# Nanobody design against Halomonas FlhE

The target is the flagellar protein FlhE from Halomonas.

Target sequence: MLGYWRYAISILVLALGLSAYAQGASSSWVTQVPGLMVVMSDRASRSEPVRPPAGATTPAAVIERVQWQYQHAPGAALQAWLCHPERCVSLSGMRGETRALSGISATTPLHFQFALNPGQRPVSVKGLQMIVDYQ

Starting nanobody, numbered sequentially: QVQLVETGGGLVQAGGSLRLSCATSGFRVGYFPSGWYRQAPGKERELVASILISGSTKYADSVKGRFTISRDNAKNTISLEMNSLKPDDTAVYYCNIRRLDDDGTDNWGQGTQVTVSS

Predicted starting complex, target first:
């Protein structure tokens, strides 16, 4: 049973008198997508789109941080990326987090993307999950 | 490691054409979205054209209809065909494979100067 995220709204201090009490509420969403077989080294294999669940975000939401994971057999090696339509971020290992997409729209679908190293046999990946923190 | 080398810049009269080329090494261009950027003196670097992994292209409004981005996976190159050049297109042009390292670091080449005279 993987951990799951709860949407969080940070409410601060509203009583202050001065100012901005409003920090934007920080929230998150979690999406899993089907696994895939990575068979190509000359172009990337792309996952199904990772989208916010219905109602999870607003049009103005922007990414703060993405936590990601996937699995493959030990000993296999892949090139892996987390891709927004406008840019990708290299992934190291089979789980981690990145702020490299901070400030980009949180409503646009993301993809996992993989490629074989030259000469490598096909690799099955599974357990594809993202947790996107947004503001 | 990853290298990006831009070529094809130069001095050209308004209305002329240039073709920029970006030689890439250390990765396959087809793995990522790619783009051409430009930076004029005193201005921020701006996206000029991008090509997504799917092959779909996007352009800044200021260059639509005049510039064409393309990608050649076999040659591992990204190109920008620039037609109907205007003095306002004068800038240093950079290609970028729009892939960040896992620490968020971007990789830029030195760029190629394009100067459009009246």
């Amino acid at each position: 049973m993987l951990g799951y995220w709860r949407y969080a709204i940070s409410i601060l201090v509203l009583a202050l008198g001065l100012s901005a009490y409003a920090q934007g509420a920080s929230s998150s969403w979690v999406t899993q997508v089907p696994g895939l077989m990575v068979v190509m080294s000359d172009r990337a294999s792309r996952s199904e789109p990772v989208r916010p669940p219905a109602g999870a975000t607003t049009p103005a939401a922007v990414i703060e941080r993405v936590q990601w994971q996937y699995q493959h057999a030990p000993g296999a090696a892949l090139q892996a990326w987390l891709c927004h339509p406008e840019r990708c971020v290299s992934l190291s290992g089979m789980r981690g987090e990145t702020r490299a997409l901070s400030g980009i729209s949180a409503t646009t679908p993301l993809h996992f993307q993989f490629a074989l190293n030259p000469g490598q046999r096909p690799v099955s990946v599974k357990g594809l999950q993202m947790i996107v923190d947004y503001q | 490691q990853v290298q990006l080398v831009e070529t094809g810049g130069g001095l050209v009269q308004a209305g002329g054409s240039l073709r920029l080329s970006c030689a890439t090494s250390g990765f396959r261009v087809g793995y990522f979205p790619s783009g051409w950027y430009r930076q004029a003196p005193g201005k921020e670097r701006e996206l000029v054209a991008s090509i997504l992994i799917s092959g779909s292209t996007k352009y800044a409004d200021s260059v639509k209809g005049r510039f064409t981005i393309s990608r050649d996976n076999a040659k591992n190159t990204i190109s920008l065909e620039m037609n109907s050049l205007k003095p306002d297109d004068t800038a240093v042009y950079y290609c970028n494979i729009r892939r960040l390292d896992d620490d968020g670091t971007d990789n830029w080449g030195q760029g190629t100067q394009v100067t459009v005279s009246s």

All structures and binding effects described here are inferred by computation, and none has been measured.

## The surface around target Trp81 and Glu86

The first mutant combines Phe32Tyr and Arg98Phe, and it is predicted to underperform the starting design, which remains the incumbent. Originally, binder Phe32 rests against target Trp81 and Cys88. Binder Arg98 forms a salt bridge with target Glu86 and hydrogen-bonds to its backbone, neither of which a phenylalanine side chain can do. That loss is a plausible cause, but the mutant cannot be placed reliably on the target, and its two mutations cannot be separated.

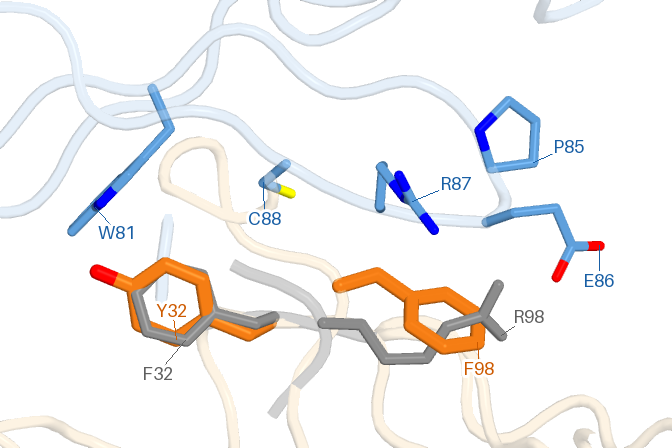
Arg98Phe and Phe32Tyr are laid onto the incumbent's pose near target Trp81, Glu86 and Cys88, with old side chains gray, new ones orange and target residues blue. Throughout, dashed lines are the polar contacts of just the one model drawn; the text follows the consensus of the predictions, so the two can differ.

Following Pro33Leu and Ile53Asn, the nanobody is expected to bind more weakly. In the incumbent, Pro33 of CDR1 lies against target Glu86, while Ile53 of CDR2 only grazes target Gln113. The mutant's position is too uncertain for new contacts to be read.

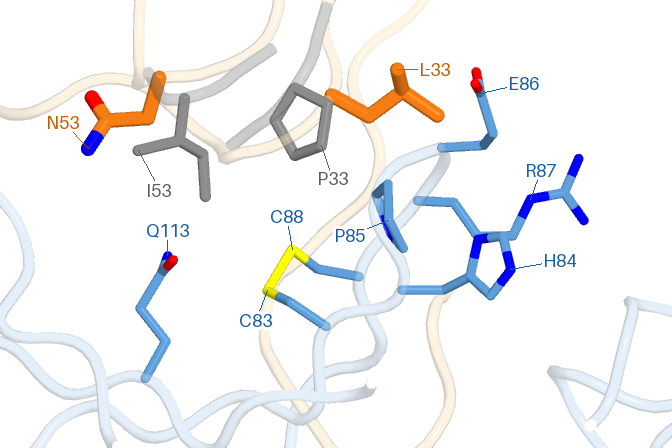
Ile53Asn and Pro33Leu are laid onto the incumbent's pose near target Pro85, Glu86 and Gln113.

With Pro33Tyr alone, the predicted interface is likely worse than the incumbent's. No dependable binding geometry emerges. Proline is compact and restricts the backbone, so a tyrosine may either crowd target Glu86 or loosen the shape of CDR1.

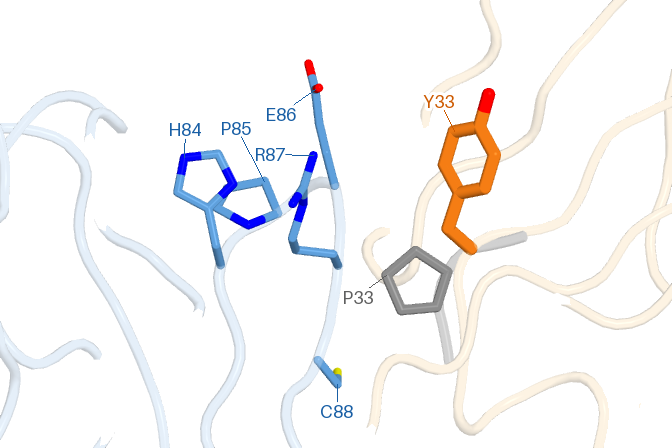
Pro33Tyr is shown with target residues His84 to Cys88.

Tyr31Leu with Pro33Val appears detrimental to predicted binding. Binder Tyr31 contacts target Arg43, Trp81 and Ala115 and hydrogen-bonds to the backbone of target Ser41. Leucine cannot make that side-chain bond, but the proline is also gone, and without a trustworthy model of the complex neither change can be blamed.

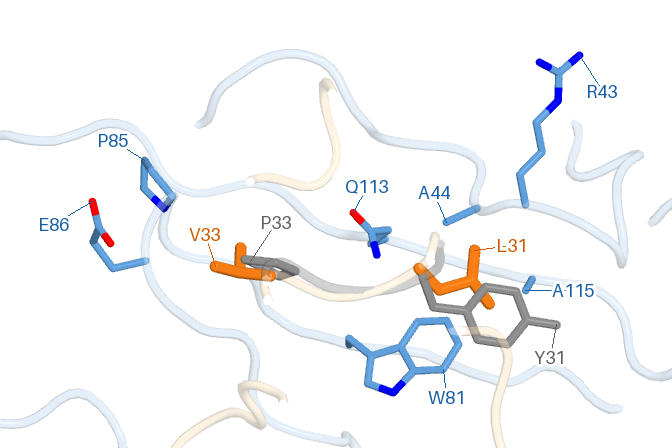
Tyr31Leu and Pro33Val are laid onto the incumbent's pose near target Arg43, Trp81 and Glu86.

According to the prediction, Arg98Trp, Leu100Asn and Gly104Ile make the binder worse at holding the target. The incumbent's CDR3 pairs backbone to backbone with target Cys88 and Ser90, and its Leu100 covers target Arg87, Val89 and Ala100. Binder Gly104 hardly reaches the target. The mutant has no well-defined placement, and giving up both a charge partner and a hydrophobic contact may be why.

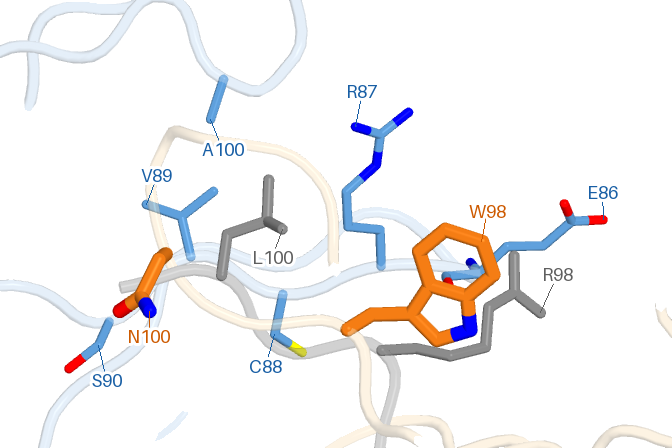
Leu100Asn and Arg98Trp are shown with target Glu86 to Ser90 and Ala100.

The mutant carrying Phe32Tyr, Pro33Tyr and Leu52Arg is computed to fall short of the incumbent. Binder Leu52 only brushes target Pro85 beforehand, and the new contacts are unresolved. Because Pro33Tyr is unfavorable by itself, this result says little about the other two mutations.

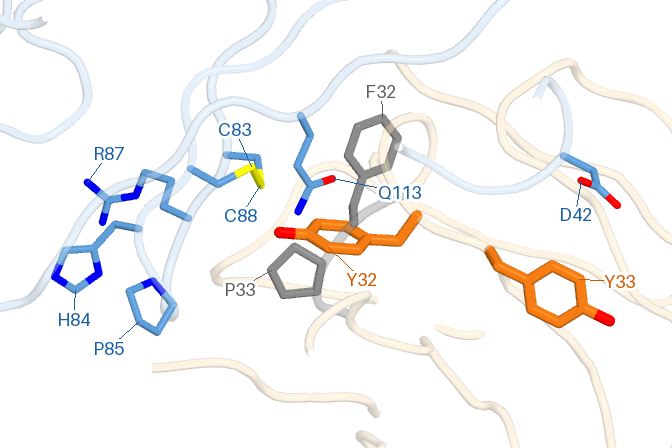
Phe32Tyr and Pro33Tyr are shown near target Cys83, Pro85, Arg87 and Cys88.

After Phe32Arg, binding is predicted to be weaker, and the model settles on no reliable arrangement. This single mutation suggests that the patch formed by target Trp81 and Cys88 suits a nonpolar side chain, since burying a charge there would carry a desolvation cost.

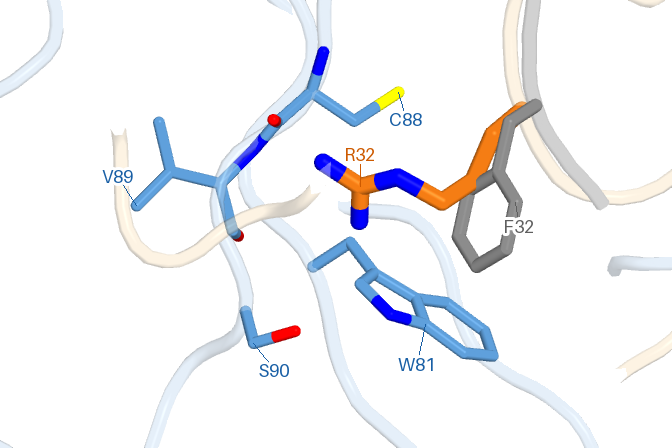
Phe32Arg is laid onto the incumbent's pose beside target Trp81 and Cys88.

The computed interface for Ile53Asp, Arg98Trp and Arg99Gly is likely poorer than the incumbent's. The mutations remove the charge of binder Arg98 and the side chain of binder Arg99, which lies on target Trp81 and hydrogen-bonds to target Ser90. Where the mutant sits is uncertain, so the cost cannot be apportioned.

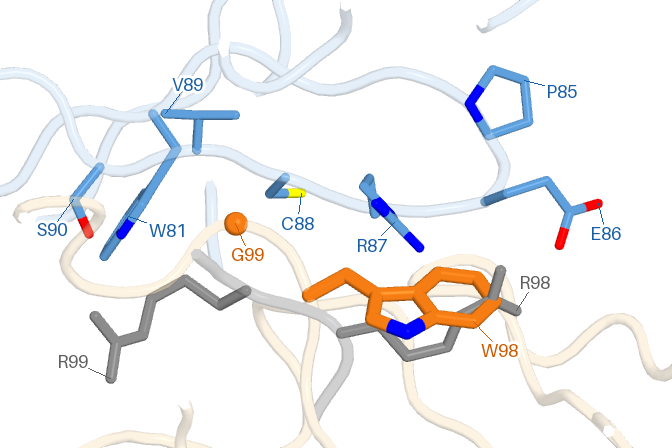
Arg98Trp and Arg99Gly are laid onto the incumbent's pose near target Trp81, Glu86 and Ser90.

## CDR1 and the target loop at Ser41 to Ala44

Tyr31Ser appears beneficial to predicted binding, and this mutant becomes the incumbent. Serine gives up the tyrosine's packing and its bond to target Ser41. It hydrogen-bonds instead to the backbone of target Ala44, while the binder backbone stays bonded to target Gln113. Binder Asp102 loses a hydrogen bond to target Ser92, but binder Phe27 now lies against target Asp42, Arg43 and Ala115. The smaller residue seems to make room for a neighboring ring, so even a side chain rich in contacts can be worth replacing.

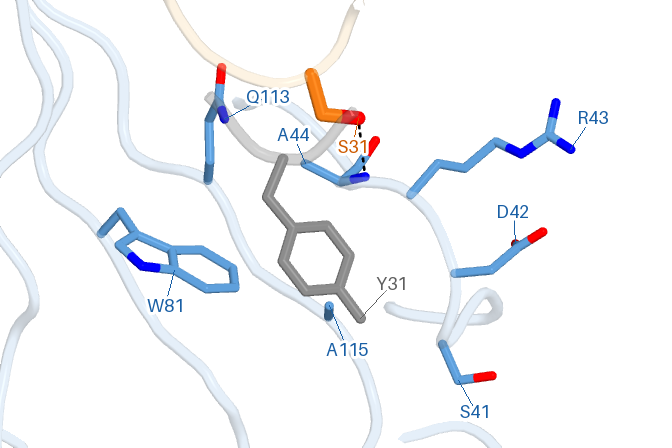
Tyr31Ser is shown with target Ser41 to Ala44, Trp81, Gln113 and Ala115.

According to the prediction, Phe27Asp with Leu52Ala weakens the binder's hold. Binder Asp27 keeps none of the ring's contacts, and binder Arg28 trades its backbone bond with target Asp42 for a bond to the backbone of target Ser41. Binder Leu52, which packs against target Pro85 and Glu86 in this incumbent, becomes an alanine that scarcely reaches Pro85. Losing the ring is a plausible cause, though both mutations remove packing.

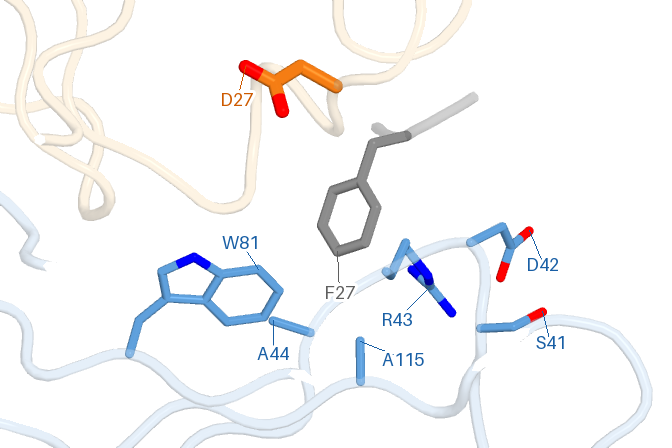
Phe27Asp is shown with target Ser41 to Ala44, Trp81 and Ala115.

Phe27Tyr with Leu100Val is predicted to underperform the incumbent. Binder Tyr27 only skims target Asp42, suggesting that the added hydroxyl is poorly accommodated where phenylalanine sits. Binder Val100 keeps the backbone pairing and the contacts with target Arg87 and Val89, but no longer reaches target Ala100.

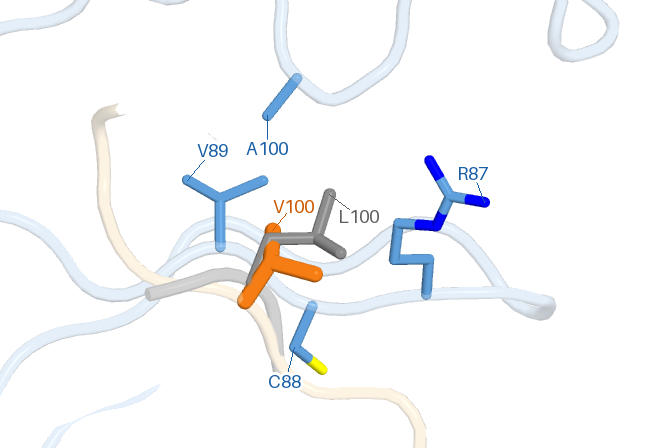
Leu100Val is shown with target Arg87, Cys88, Val89 and Ala100.

## The target segment from Pro85 to Ser90

Following Ile53Leu and Leu100Val, the nanobody is expected to bind more strongly, and both mutations join Ser31 in the new incumbent. Binder Ile53 has only glancing contacts, whereas Leu53 packs against target Pro85 and forms a backbone hydrogen bond with it. Binder Val100 retains the strand pairing and the contact with target Val89, and the backbone of binder Gly30 gains a bond to target Arg46.

Leucine branches farther from the backbone than isoleucine, which may let CDR2 settle closer, although its effect is not isolated. Since valine is acceptable here, Phe27Tyr is the likelier liability in the previous mutant.

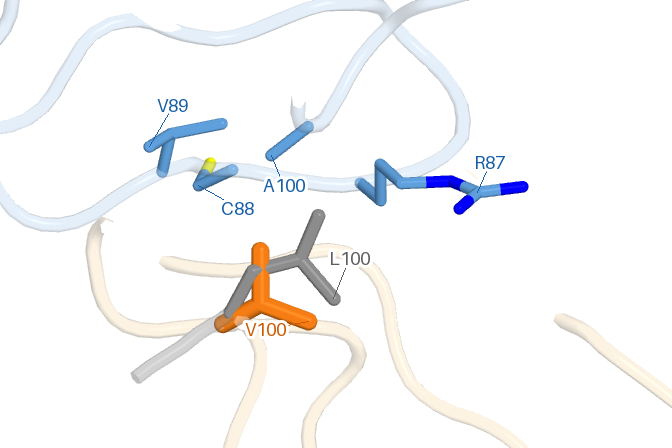
Leu100Val is shown beside target Arg87 to Val89 and Ala100.

With Ser31Tyr, Leu52Gly and Val100Pro, the predicted interface is far worse than the incumbent's. The binder shifts on the target. Binder Tyr31 recovers its old contacts, while binder Phe27 loses target Asp42, Arg43 and Trp81, supporting the idea that the two rings compete. Binder Gly52 makes no lasting contact. Binder Pro100 touches target Trp81, Cys88 and Val89, but proline has no amide hydrogen to donate, and its backbone pairing with target Cys88 and Ser90 disappears. All three mutations may contribute.

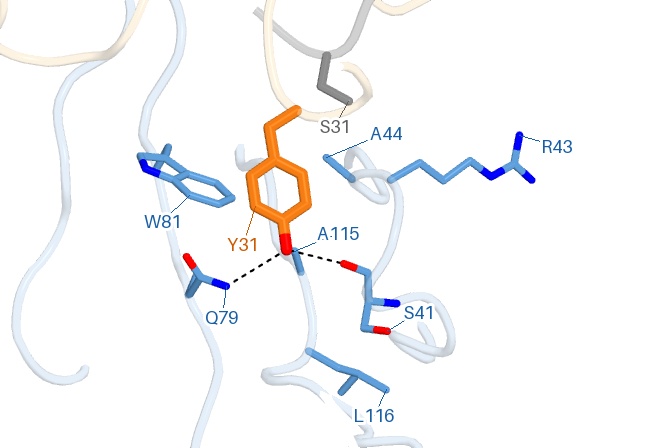
Ser31Tyr is shown near target Ser41, Arg43, Gln79, Trp81 and Ala115.

## The surroundings of target Arg43

Arg28Ile, Gly30Met and Phe32Met together appear strongly detrimental to predicted binding. Binder Ile28 packs along target Asp42 to Ala44 but lacks the former backbone bond to Asp42. Binder Met30 loses the glycine's bond to target Arg46, and binder Phe27 comes away from target Asp42 and Arg43. Binder Met32 still covers target Trp81 and Cys88. The damage may therefore lie in the shape of CDR1, perhaps because glycine allows a conformation that methionine resists.

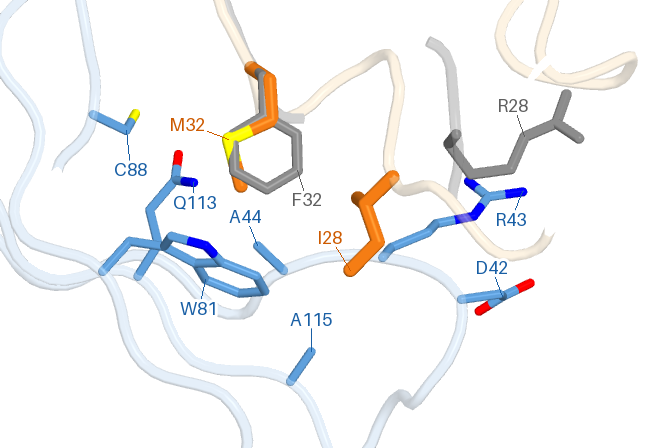
Arg28Ile and Phe32Met are shown with target Asp42 to Ala44, Trp81 and Cys88.

According to the prediction, Arg28Glu, Arg99Ile and Asp106Ser make the binder better at holding the target, and all three are carried forward. Binder Arg28 places a positive charge beside target Arg43. Glutamate turns that repulsion into a salt bridge and keeps the backbone bond to target Asp42, while binder Phe27 gains contact with target Ala44. Binder Ile99 rests on target Trp81 as the arginine does, and position 106 stays clear of the target. The charge reversal is the most evident explanation, though it is not tested alone.

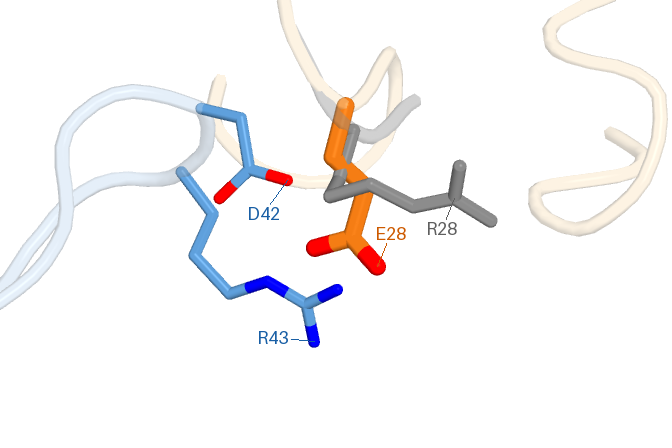
Arg28Glu is shown with target Asp42 and Arg43.

## The rim beside target Pro85

The mutant with Leu52Ala and Thr105Tyr is predicted to perform about as well as the incumbent, which is retained. Binder Ala52 keeps only faint contact with target Pro85 and Glu86, while binder Lys58 gains packing against Glu86. Neither residue at binder position 105 engages the target steadily. Leu52 thus seems dispensable here, which points toward Phe27Asp as the main cost when it accompanies Leu52Ala.

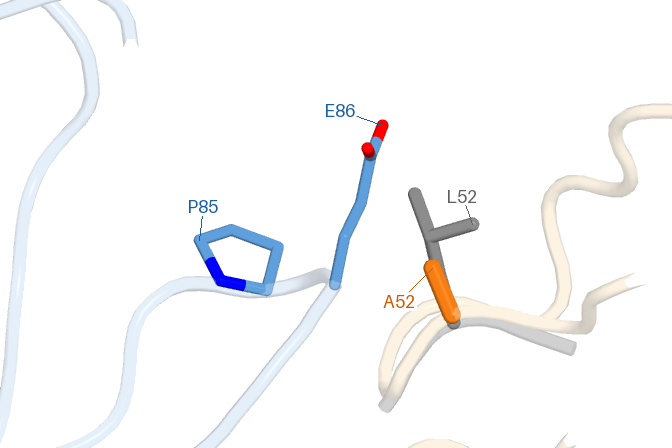
Leu52Ala is shown with target Pro85 and Glu86.

## The whole interface

The best design carries Arg28Glu, Tyr31Ser, Ile53Leu, Arg99Ile, Leu100Val and Asp106Ser. It is predicted to bind far better than the starting nanobody, and its interface is modelled with confidence.

Final sequence: QVQLVETGGGLVQAGGSLRLSCATSGFEVGSFPSGWYRQAPGKERELVASILLSGSTKYADSVKGRFTISRDNAKNTISLEMNSLKPDDTAVYYCNIRIVDDDGTSNWGQGTQVTVSS

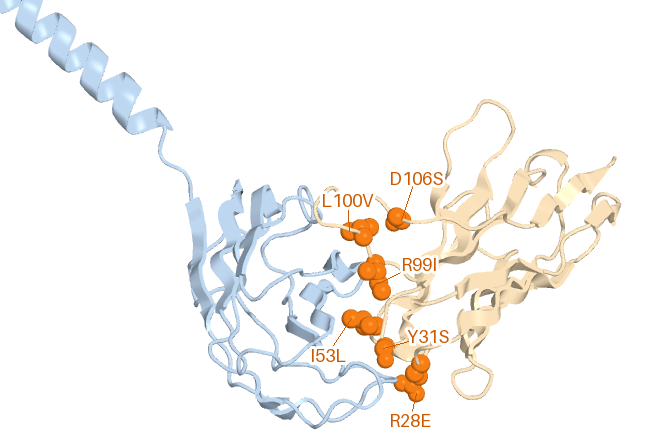
The final complex is shown with the target pale blue, the binder pale orange and the side chains that differ from the start as orange spheres.

The predictions favor a CDR1 fitted closely to the target loop around Arg43. Binder Phe27 supplies a nonpolar ring, Glu28 a complementary charge and Gly30 a backbone bond to target Arg46, while a small, polar Ser31 bonds to target Ala44 and leaves room for the ring. Target Trp81 is covered by nonpolar side chains at binder positions 32 and 99, and binder Pro33 sits against target Glu86 to Cys88.

Along the target's Pro85 to Ser90 segment, the favored design pairs backbones through binder Leu53, Arg98 and Val100. It offers binder Lys58 and Arg98 to target Glu86, and an aliphatic side chain at binder position 100 to target Val89. Binder positions 52 and 105 seem more permissive.

The predictions argue most directly against arginine at binder position 32 and tyrosine at positions 31 and 33. On the weaker evidence of combined mutations, they also disfavor aspartate or tyrosine at 27, a positive charge at 28, bulk at 30, an aromatic residue at 98 and a proline that interrupts the strand pairing at 100.